Designing an antibody against a yippee-like protein

How does an antibody hold a surface where oily side chains sit among charges of both signs? This site on a yippee-like protein from Brassicaceae presents leucine, lysine, arginine and tyrosine on a helical stretch, with glutamates nearby. Covering such a patch displaces water, which nonpolar groups welcome and charged groups resist.

Target sequence: MGESKTLPKYFYLISKKFVGASGAAFMFSQAMNVVVGPKIGRKLLTGSYVVEDVMCSKCGEKLGWKYVETFNLKQRYKEGMFVIEKLKLTKKY

Starting antibody Fv: VH: QVQLVESGGGVVQPGRSLRLSCAASGFPVRLLEMHWVRQAPGKGLEWVALIRRLRGKIYYSDSVKGRFTISRDNSKNTLYLQLKSLRPDDTAVYYCVGIEFYFGGIQEWHWGQGTLVTVSS VL: DIQMTQSPSSLSASIGDRVTITCRASRHIDDYLNWYQHKPGRAPKLLIYEATKLEAGVPSRFSGSGSGTDFTFTISSLQPEDFATYYCQQVKSERWAFGGGTKVDIK

Predicted structure:
């Protein structure tokens, strides 16, 4: 199954308590076989951030976002982390 | 445990340069937010500079901008502060400060014991 | 930049006294305020973070209150080991600022 090496993979689940556009979302410290979009300012539930949209490297489907910059110490741990929508985690084909 | 040890302080003449080091142990320096803070004799604490985790975005106080350079070497697990064009009012004990960040916004703050820089003729 | 005005600059008190120190920020900093104890020849010691939260291992006689622009640090019953200089610090912005310090002398 060579195709499994090209699908998005996520490592080191940090939290299941995030919310994205399609509902529940999970935070991971690493992601493979993804590409990121441009840095954009975004206001989320816990404050403002600079983020990059995260897409499947093969098909371009939007999966979630990556935190690039946080603006307070309480949120600093998020920098470099990937938030992936739960519905996108089970969608591999 | 994270430990921070500063070195490189000494007596130098005005206009000269000096490089301070802060050796980190027990945690990768790339994963710490690192700051320099100084205290001149008889004065309060003054923030000097910061380098962020990972990508390493850098900020300086106005008092040192253009003269000091903060940097890190991840292979040596060491933070640096290059001091150029030193003035007598740069005389201070220099502390490095590292912050660990954990899930949920938990923070652990680490201070070194400081290194003395004396700028005099 | 955010300026921190700390008062008093010094005080003298007896063992057992209640000591109160204040800091005012030039802009709203929510609860992004730390309090430190600093003794000569030692690194500053973090006592209070997020304005009101006691750092692990710090005695309960130390406390902090306030949010926004006005903050108070209290030692409920001064002990001999508490003579030191105390500093507030805003950490709302990347460009930190400290208060001018309060030297606490034991009578």

Every structure and outcome here is computed, and none is measured. HC and LC mark the binder's heavy and light chains, and unmarked residues belong to the target. Numbering runs sequentially along each chain. Each mutant is compared with the parent, the best design so far.

The first mutant combines HC R53W, HC R55E, HC F103L and LC Y32F. HC Arg53 hydrogen-bonds to the Arg76 backbone, HC Arg55 lies near Lys39 and Lys66, HC Phe103 covers Ile14, Ser15 and Tyr77, and LC Tyr32 hydrogen-bonds to Asn72. Is this a better binder?

Prediction: No, a poorer one. HC Trp53 contacts Arg76, Tyr77 and Glu79, but HC Glu55 and HC Leu103 find no lasting partner, and LC Phe32 lacks the bonding hydroxyl. The losses probably outweigh the gains.

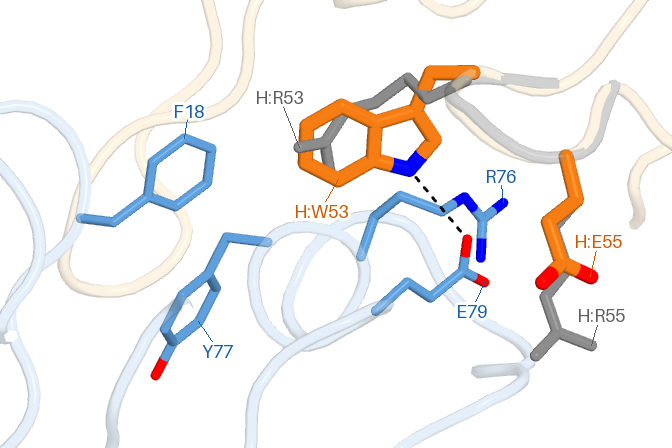
HC R53W and HC R55E near Arg76, Tyr77 and Glu79, with the parent overlaid on the new pose, old side chains gray, new ones orange and target residues blue. These views use one predicted model apiece and draw its polar contacts as dashes; the text follows the consensus of the predictions, so the two can differ.

HC Phe101 rests against Leu73, Arg76 and Tyr77, while HC Gly105 grazes Lys74 and Tyr77. Is HC F101Y with HC G105A a neutral change?

Prediction: No, it is highly detrimental. No reliable bound arrangement emerges. Both replacements add little bulk, so this loop, CDR-H3, may have little room to spare.

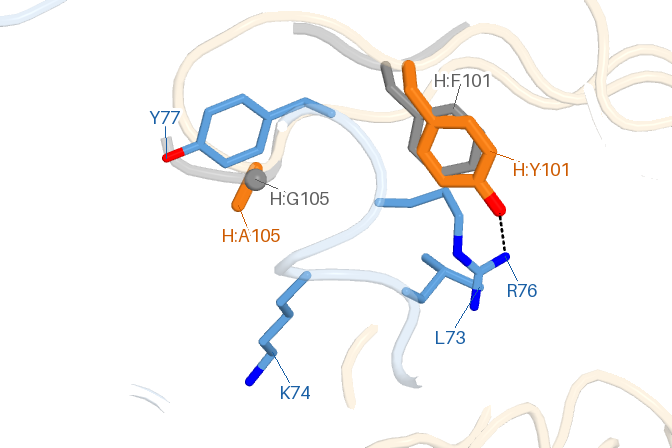
HC F101Y and HC G105A with Leu73, Lys74, Arg76 and Tyr77.

HC Tyr102 and HC Gly104 only brush Tyr77. Are HC Y102F and HC G104R together good or bad for binding?

Prediction: Neither, binding holds steady. Both residues remain peripheral, which may explain the tolerance, although HC Phe103 shifts from Ile14 and Ser15 to Val19 and Gly20. The parent stays.

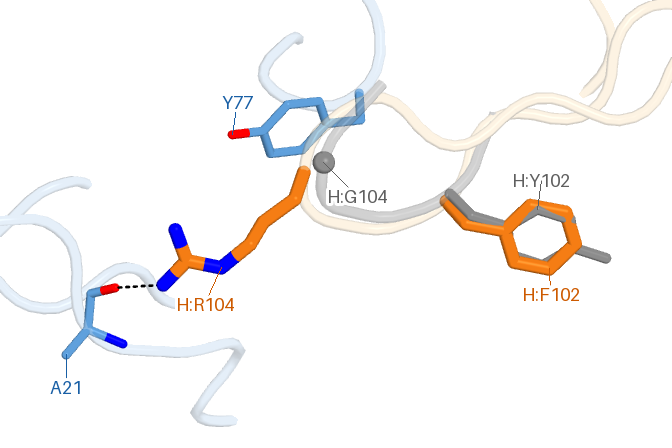
HC G104R and HC Y102F with Ala21 and Tyr77.

HC Glu33, in CDR-H1, forms a salt bridge with Arg76. Does HC E33D improve binding?

Prediction: Yes, and this becomes the parent. The bridge survives, and HC Arg53 now also lies against Arg76. Aspartate is one methylene shorter, which may let its neighbours settle closer.

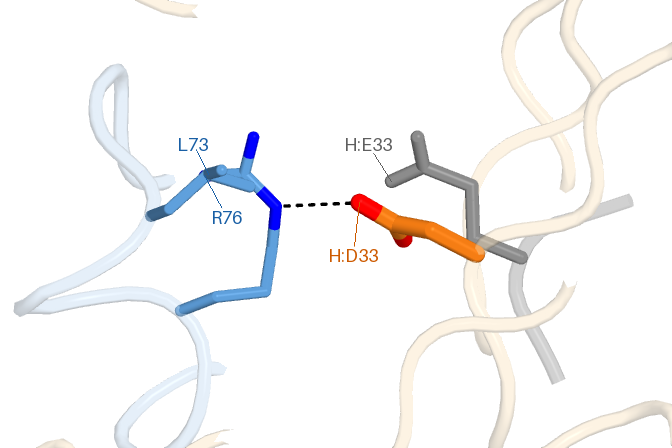
HC E33D with Leu73 and Arg76.

Next come HC P28A, HC Y102F, HC Q107K and HC E108K. HC Gln107 contacts Leu73, HC Tyr102 skims Tyr77, and the other two have no regular partner. How well does this mutant bind?

Prediction: About as well as the parent, which stays. HC Lys107 still meets Leu73, presumably through its hydrocarbon stem. HC Arg55 gains a salt bridge to Glu69 without evident net benefit.

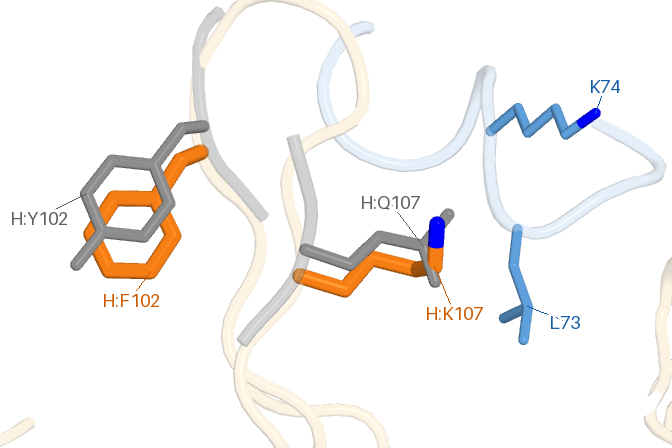
HC Q107K and HC Y102F with Leu73 and Lys74.

HC Asp33 pairs with Arg76, HC Arg52 engages Thr70, Arg76 and Glu79, HC Gly104 grazes Tyr77, and LC Val91 touches Leu73. After HC D33I, HC R52D, HC G104L and LC V91W, is binding tighter or weaker?

Prediction: Far weaker, with no dependable placement on the target. Removing two salt-bridging residues is a plausible cause, though the added bulk could also matter.

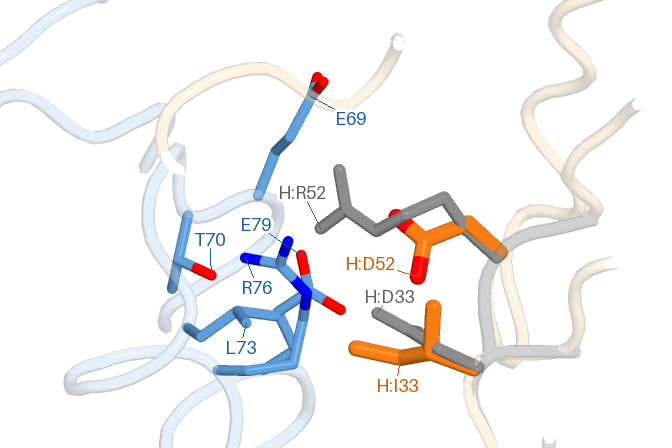
HC R52D and HC D33I, overlaid on the parent's pose, with Glu69, Thr70, Arg76 and Glu79.

HC Arg55 now leans on Val68, and LC Glu50 on Lys74. Do HC R55D and LC E50L make a better binder?

Prediction: No, a much poorer one, and its position is uncertain. A new acid near Glu69 and a lost acid beside Lys74 could both spoil the charge match.

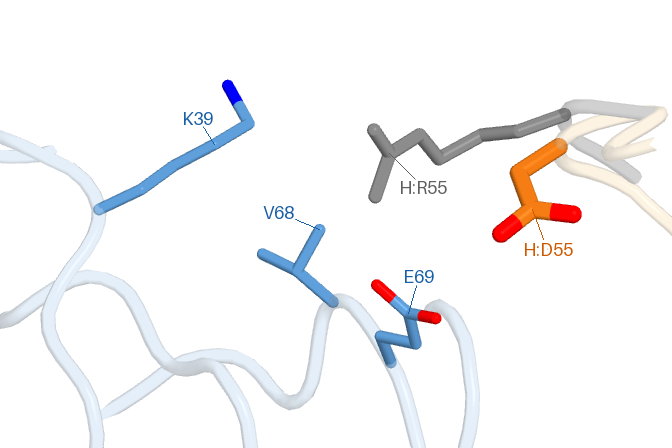
HC R55D, overlaid on the parent's pose, with Lys39, Val68 and Glu69.

HC Gln107 sits against Leu73, and LC Glu94, initially near Glu69, pairs with Arg76 in this parent. Is HC Q107M with LC E94D neutral?

Prediction: No, it is beneficial, and both replacements carry forward. Each keeps its contact. Methionine may suit the oily leucine better, or the shorter acid may fit Arg76 better, but their effects cannot be separated.

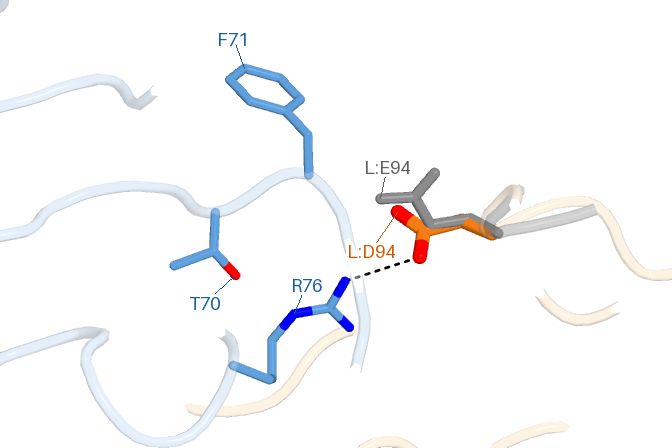
LC E94D with Thr70, Phe71 and Arg76.

HC Arg52 hydrogen-bonds to the Thr70 backbone and pairs with Glu79, while lying against the similarly charged Arg76. Does HC R52E help or hurt?

Prediction: It hurts, and binding drops sharply. Those contacts vanish, HC Glu52 faces the negative Glu79, and HC Arg53 and HC Leu54 lose packing. The arginine's bonds apparently outweigh any repulsion from Arg76.

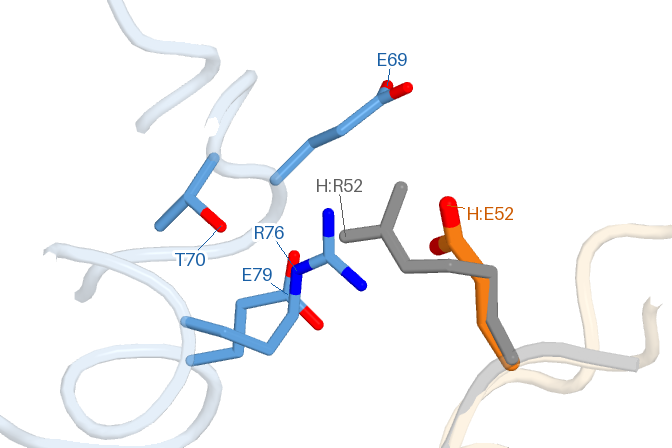
HC R52E with Glu69, Thr70, Arg76 and Glu79.

HC Phe101 spans Leu73, Arg76 and Tyr77, whereas HC Gly104 scarcely reaches Tyr77. Is HC F101G with HC G104I an improvement?

Prediction: No, a large regression. HC Ile104 picks up Ile14, Ser15 and Tyr77, but HC Gly101 hardly meets the target and HC Ile99 loses Leu73. New packing at the edge seems unable to replace the central ring.

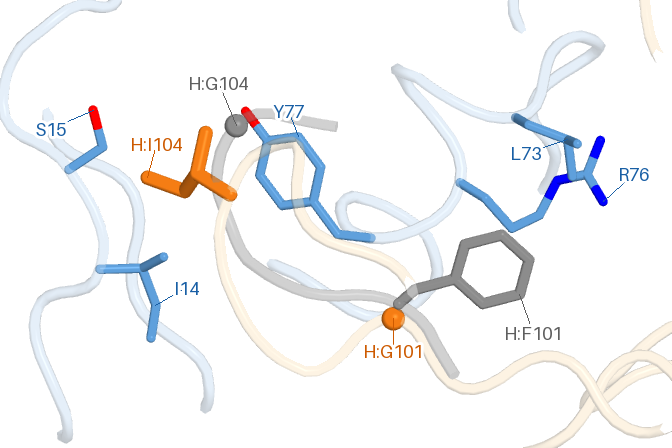
HC F101G and HC G104I with Ile14, Ser15, Leu73, Arg76 and Tyr77.

HC Asp33 bridges to Arg76, and HC Arg55 touches Val68. After HC D33E and HC R55N, how well does the antibody bind?

Prediction: Probably less well. The bridge persists, but HC Arg53 loses its packing against Arg76, and HC Asn55 makes only glancing contacts. This fits the earlier preference for HC Asp33, though either replacement may contribute.

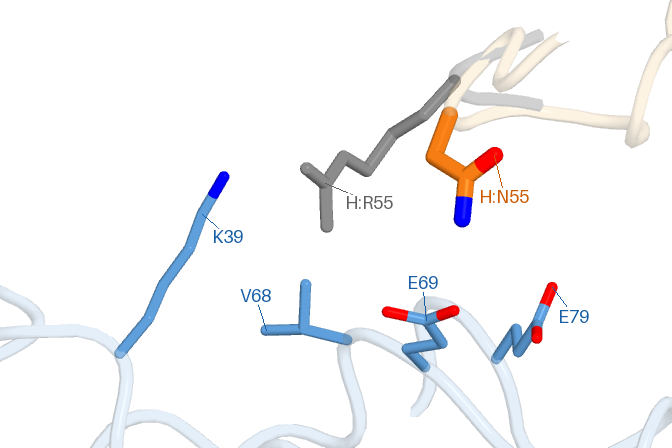
HC R55N with Lys39, Val68, Glu69 and Glu79.

Another mutant carries HC F101I, HC Y102E, HC G105W and LC Y32L. HC Phe101 covers the helical patch, HC Tyr102 and HC Gly105 skirt Tyr77, and LC Tyr32 holds Asn72 and Lys74. Does it bind more or less tightly?

Prediction: Much less tightly, with no trustworthy complex. Lost aromatic packing or crowding by the tryptophan could be responsible.

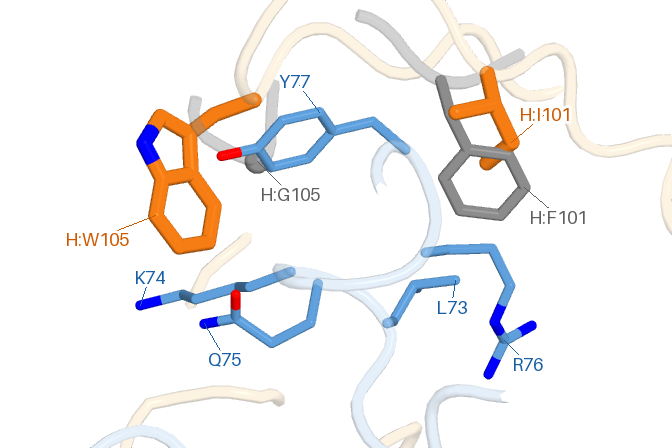
HC F101I and HC G105W with the target stretch from Leu73 to Tyr77.

LC Tyr32 hydrogen-bonds to Asn72 and lies along Lys74, while HC Gly104 brushes Tyr77. Does HC G104Y with LC Y32R beat the parent?

Prediction: No, it is far poorer. HC Tyr104 touches the target only lightly. LC Arg32 loses Asn72 and puts positive charge beside Lys74, whose salt bridge moves from LC Asp31 to LC Glu50. That disruption is the likelier cause.

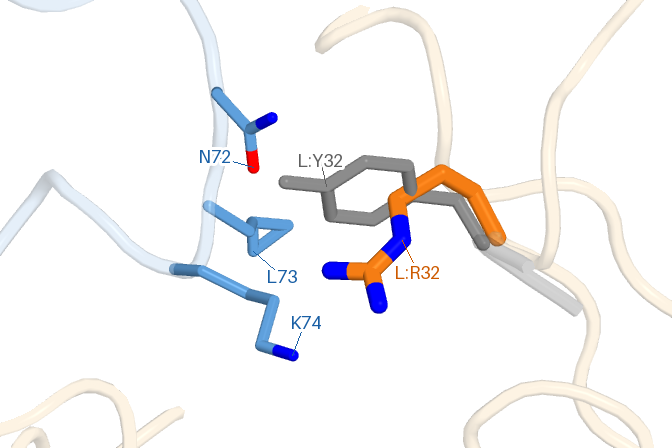
LC Y32R with Asn72, Leu73 and Lys74.

HC Arg52 and HC Arg53 both engage Arg76 and Glu79, HC Trp109 covers Leu73, and LC Tyr32 meets Asn72 and Lys74. Are HC R52H, HC R53Q, HC W109Y and LC Y32V neutral together?

Prediction: No, they are strongly detrimental. HC His52 and HC Gln53 keep Arg76 but lose Glu79, HC Tyr109 hardly reaches Leu73, and LC Val32 disengages. The damage may well be cumulative.

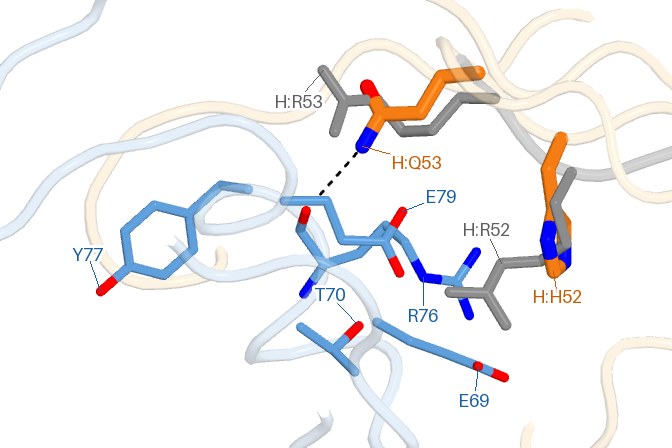
HC R53Q and HC R52H with Thr70, Arg76, Tyr77 and Glu79.

HC Arg53 bonds to Arg76 and Glu79, HC Gly104 skims Tyr77, and LC Asp31 and LC Tyr32 both contact Lys74. Is combining HC R53F, HC G104S, LC D31L and LC Y32R good or bad?

Prediction: Bad, as binding falls steeply and no clear pose emerges. Removing an acid while adding a base plausibly makes the surroundings hostile to Lys74.

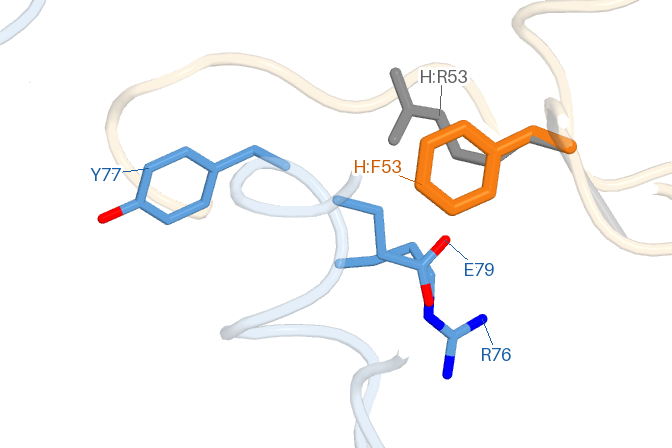
HC R53F with Arg76, Tyr77 and Glu79.

HC Val29, in CDR-H1, has no consistent contact with the target. Does HC V29I improve binding?

Prediction: No, it is neither better nor worse, and the parent stays. Isoleucine also sits clear of the target, which probably explains the result.

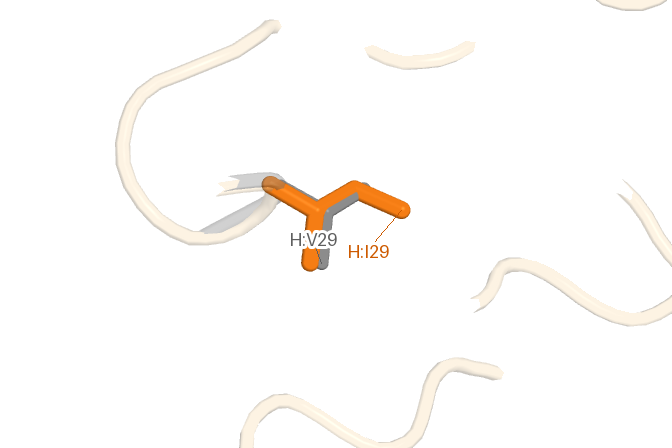
HC V29I, with no target residue near enough to draw.

HC V29I now joins HC R55I, HC I58T and HC E108K. Of the old residues, only HC Arg55 has a steady partner, Val68. How well does this mutant bind?

Prediction: Probably better, and all four replacements carry forward. HC Ile55 nestles against Val68 and Glu69, and Glu69 gains a salt bridge from HC Arg52 and packing from HC Lys57. These contacts suggest a better CDR-H2 fit, but no mutant isolates HC R55I or HC I58T.

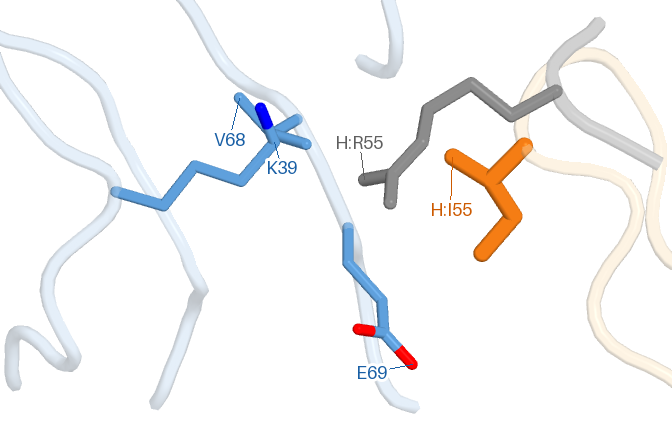
HC R55I with Lys39, Val68 and Glu69.

HC Arg53 holds Arg76 and now forms a salt bridge with Glu79, while HC Phe101 contacts Leu73, Arg76 and Tyr77. After HC R53Y and HC F101L, is binding stronger or weaker?

Prediction: Much weaker, it seems. HC Tyr53 loses the bridge, HC Leu101 keeps only Arg76, and LC Tyr32 loses its hydrogen bond to Asn72. New polar contacts to Glu69 and Lys74 apparently cannot compensate.

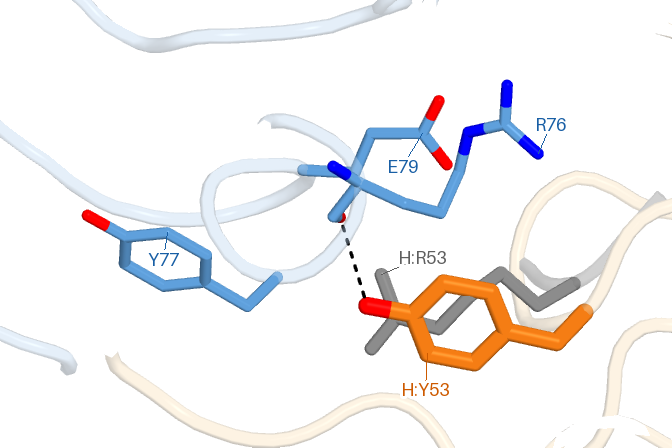
HC R53Y with Arg76, Tyr77 and Glu79.

The best design overall carries HC V29I, HC E33D, HC R55I, HC I58T, HC Q107M, HC E108K and LC E94D. It is predicted to bind far better than the starting antibody, through a confidently modelled interface.

Final sequence: VH: QVQLVESGGGVVQPGRSLRLSCAASGFPIRLLDMHWVRQAPGKGLEWVALIRRLIGKTYYSDSVKGRFTISRDNSKNTLYLQLKSLRPDDTAVYYCVGIEFYFGGIMKWHWGQGTLVTVSS VL: DIQMTQSPSSLSASIGDRVTITCRASRHIDDYLNWYQHKPGRAPKLLIYEATKLEAGVPSRFSGSGSGTDFTFTISSLQPEDFATYYCQQVKSDRWAFGGGTKVDIK

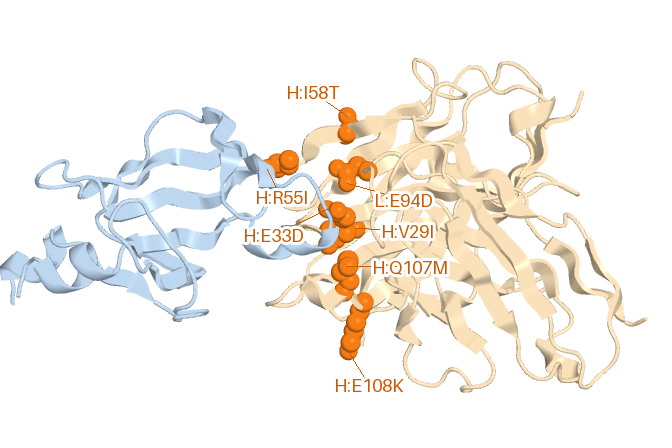
The final complex, with the target pale blue, the binder pale orange and side chains that differ from the start as orange spheres.

The predictions favor a nonpolar centre ringed by matched charges. HC Phe101 spans Leu73, Arg76 and Tyr77, while HC Ile99, HC Met107, HC Trp109 and LC Val91 surround Leu73, and HC Phe103 reaches Ile14 and Ser15. Short acids at HC 33 and LC 94 meet Arg76, and arginines at HC 52 and HC 53 hold Glu79 and the target backbone. HC Ile55 covers Val68, and HC Lys57 pairs with Glu69. Lys74 is met by LC Asp31, LC Glu50 and LC Tyr32, which also hydrogen-bonds to Asn72.

The clearest predicted mistake is reversing the charge of HC Arg52. Every mutant that replaces HC Phe101, HC Arg53 or LC Tyr32, enlarges HC Gly105, or puts an acid at HC 55 also fares worse, though always alongside other replacements. The predictions favor keeping the aromatic and arginine anchors and tuning side-chain length and oiliness around them.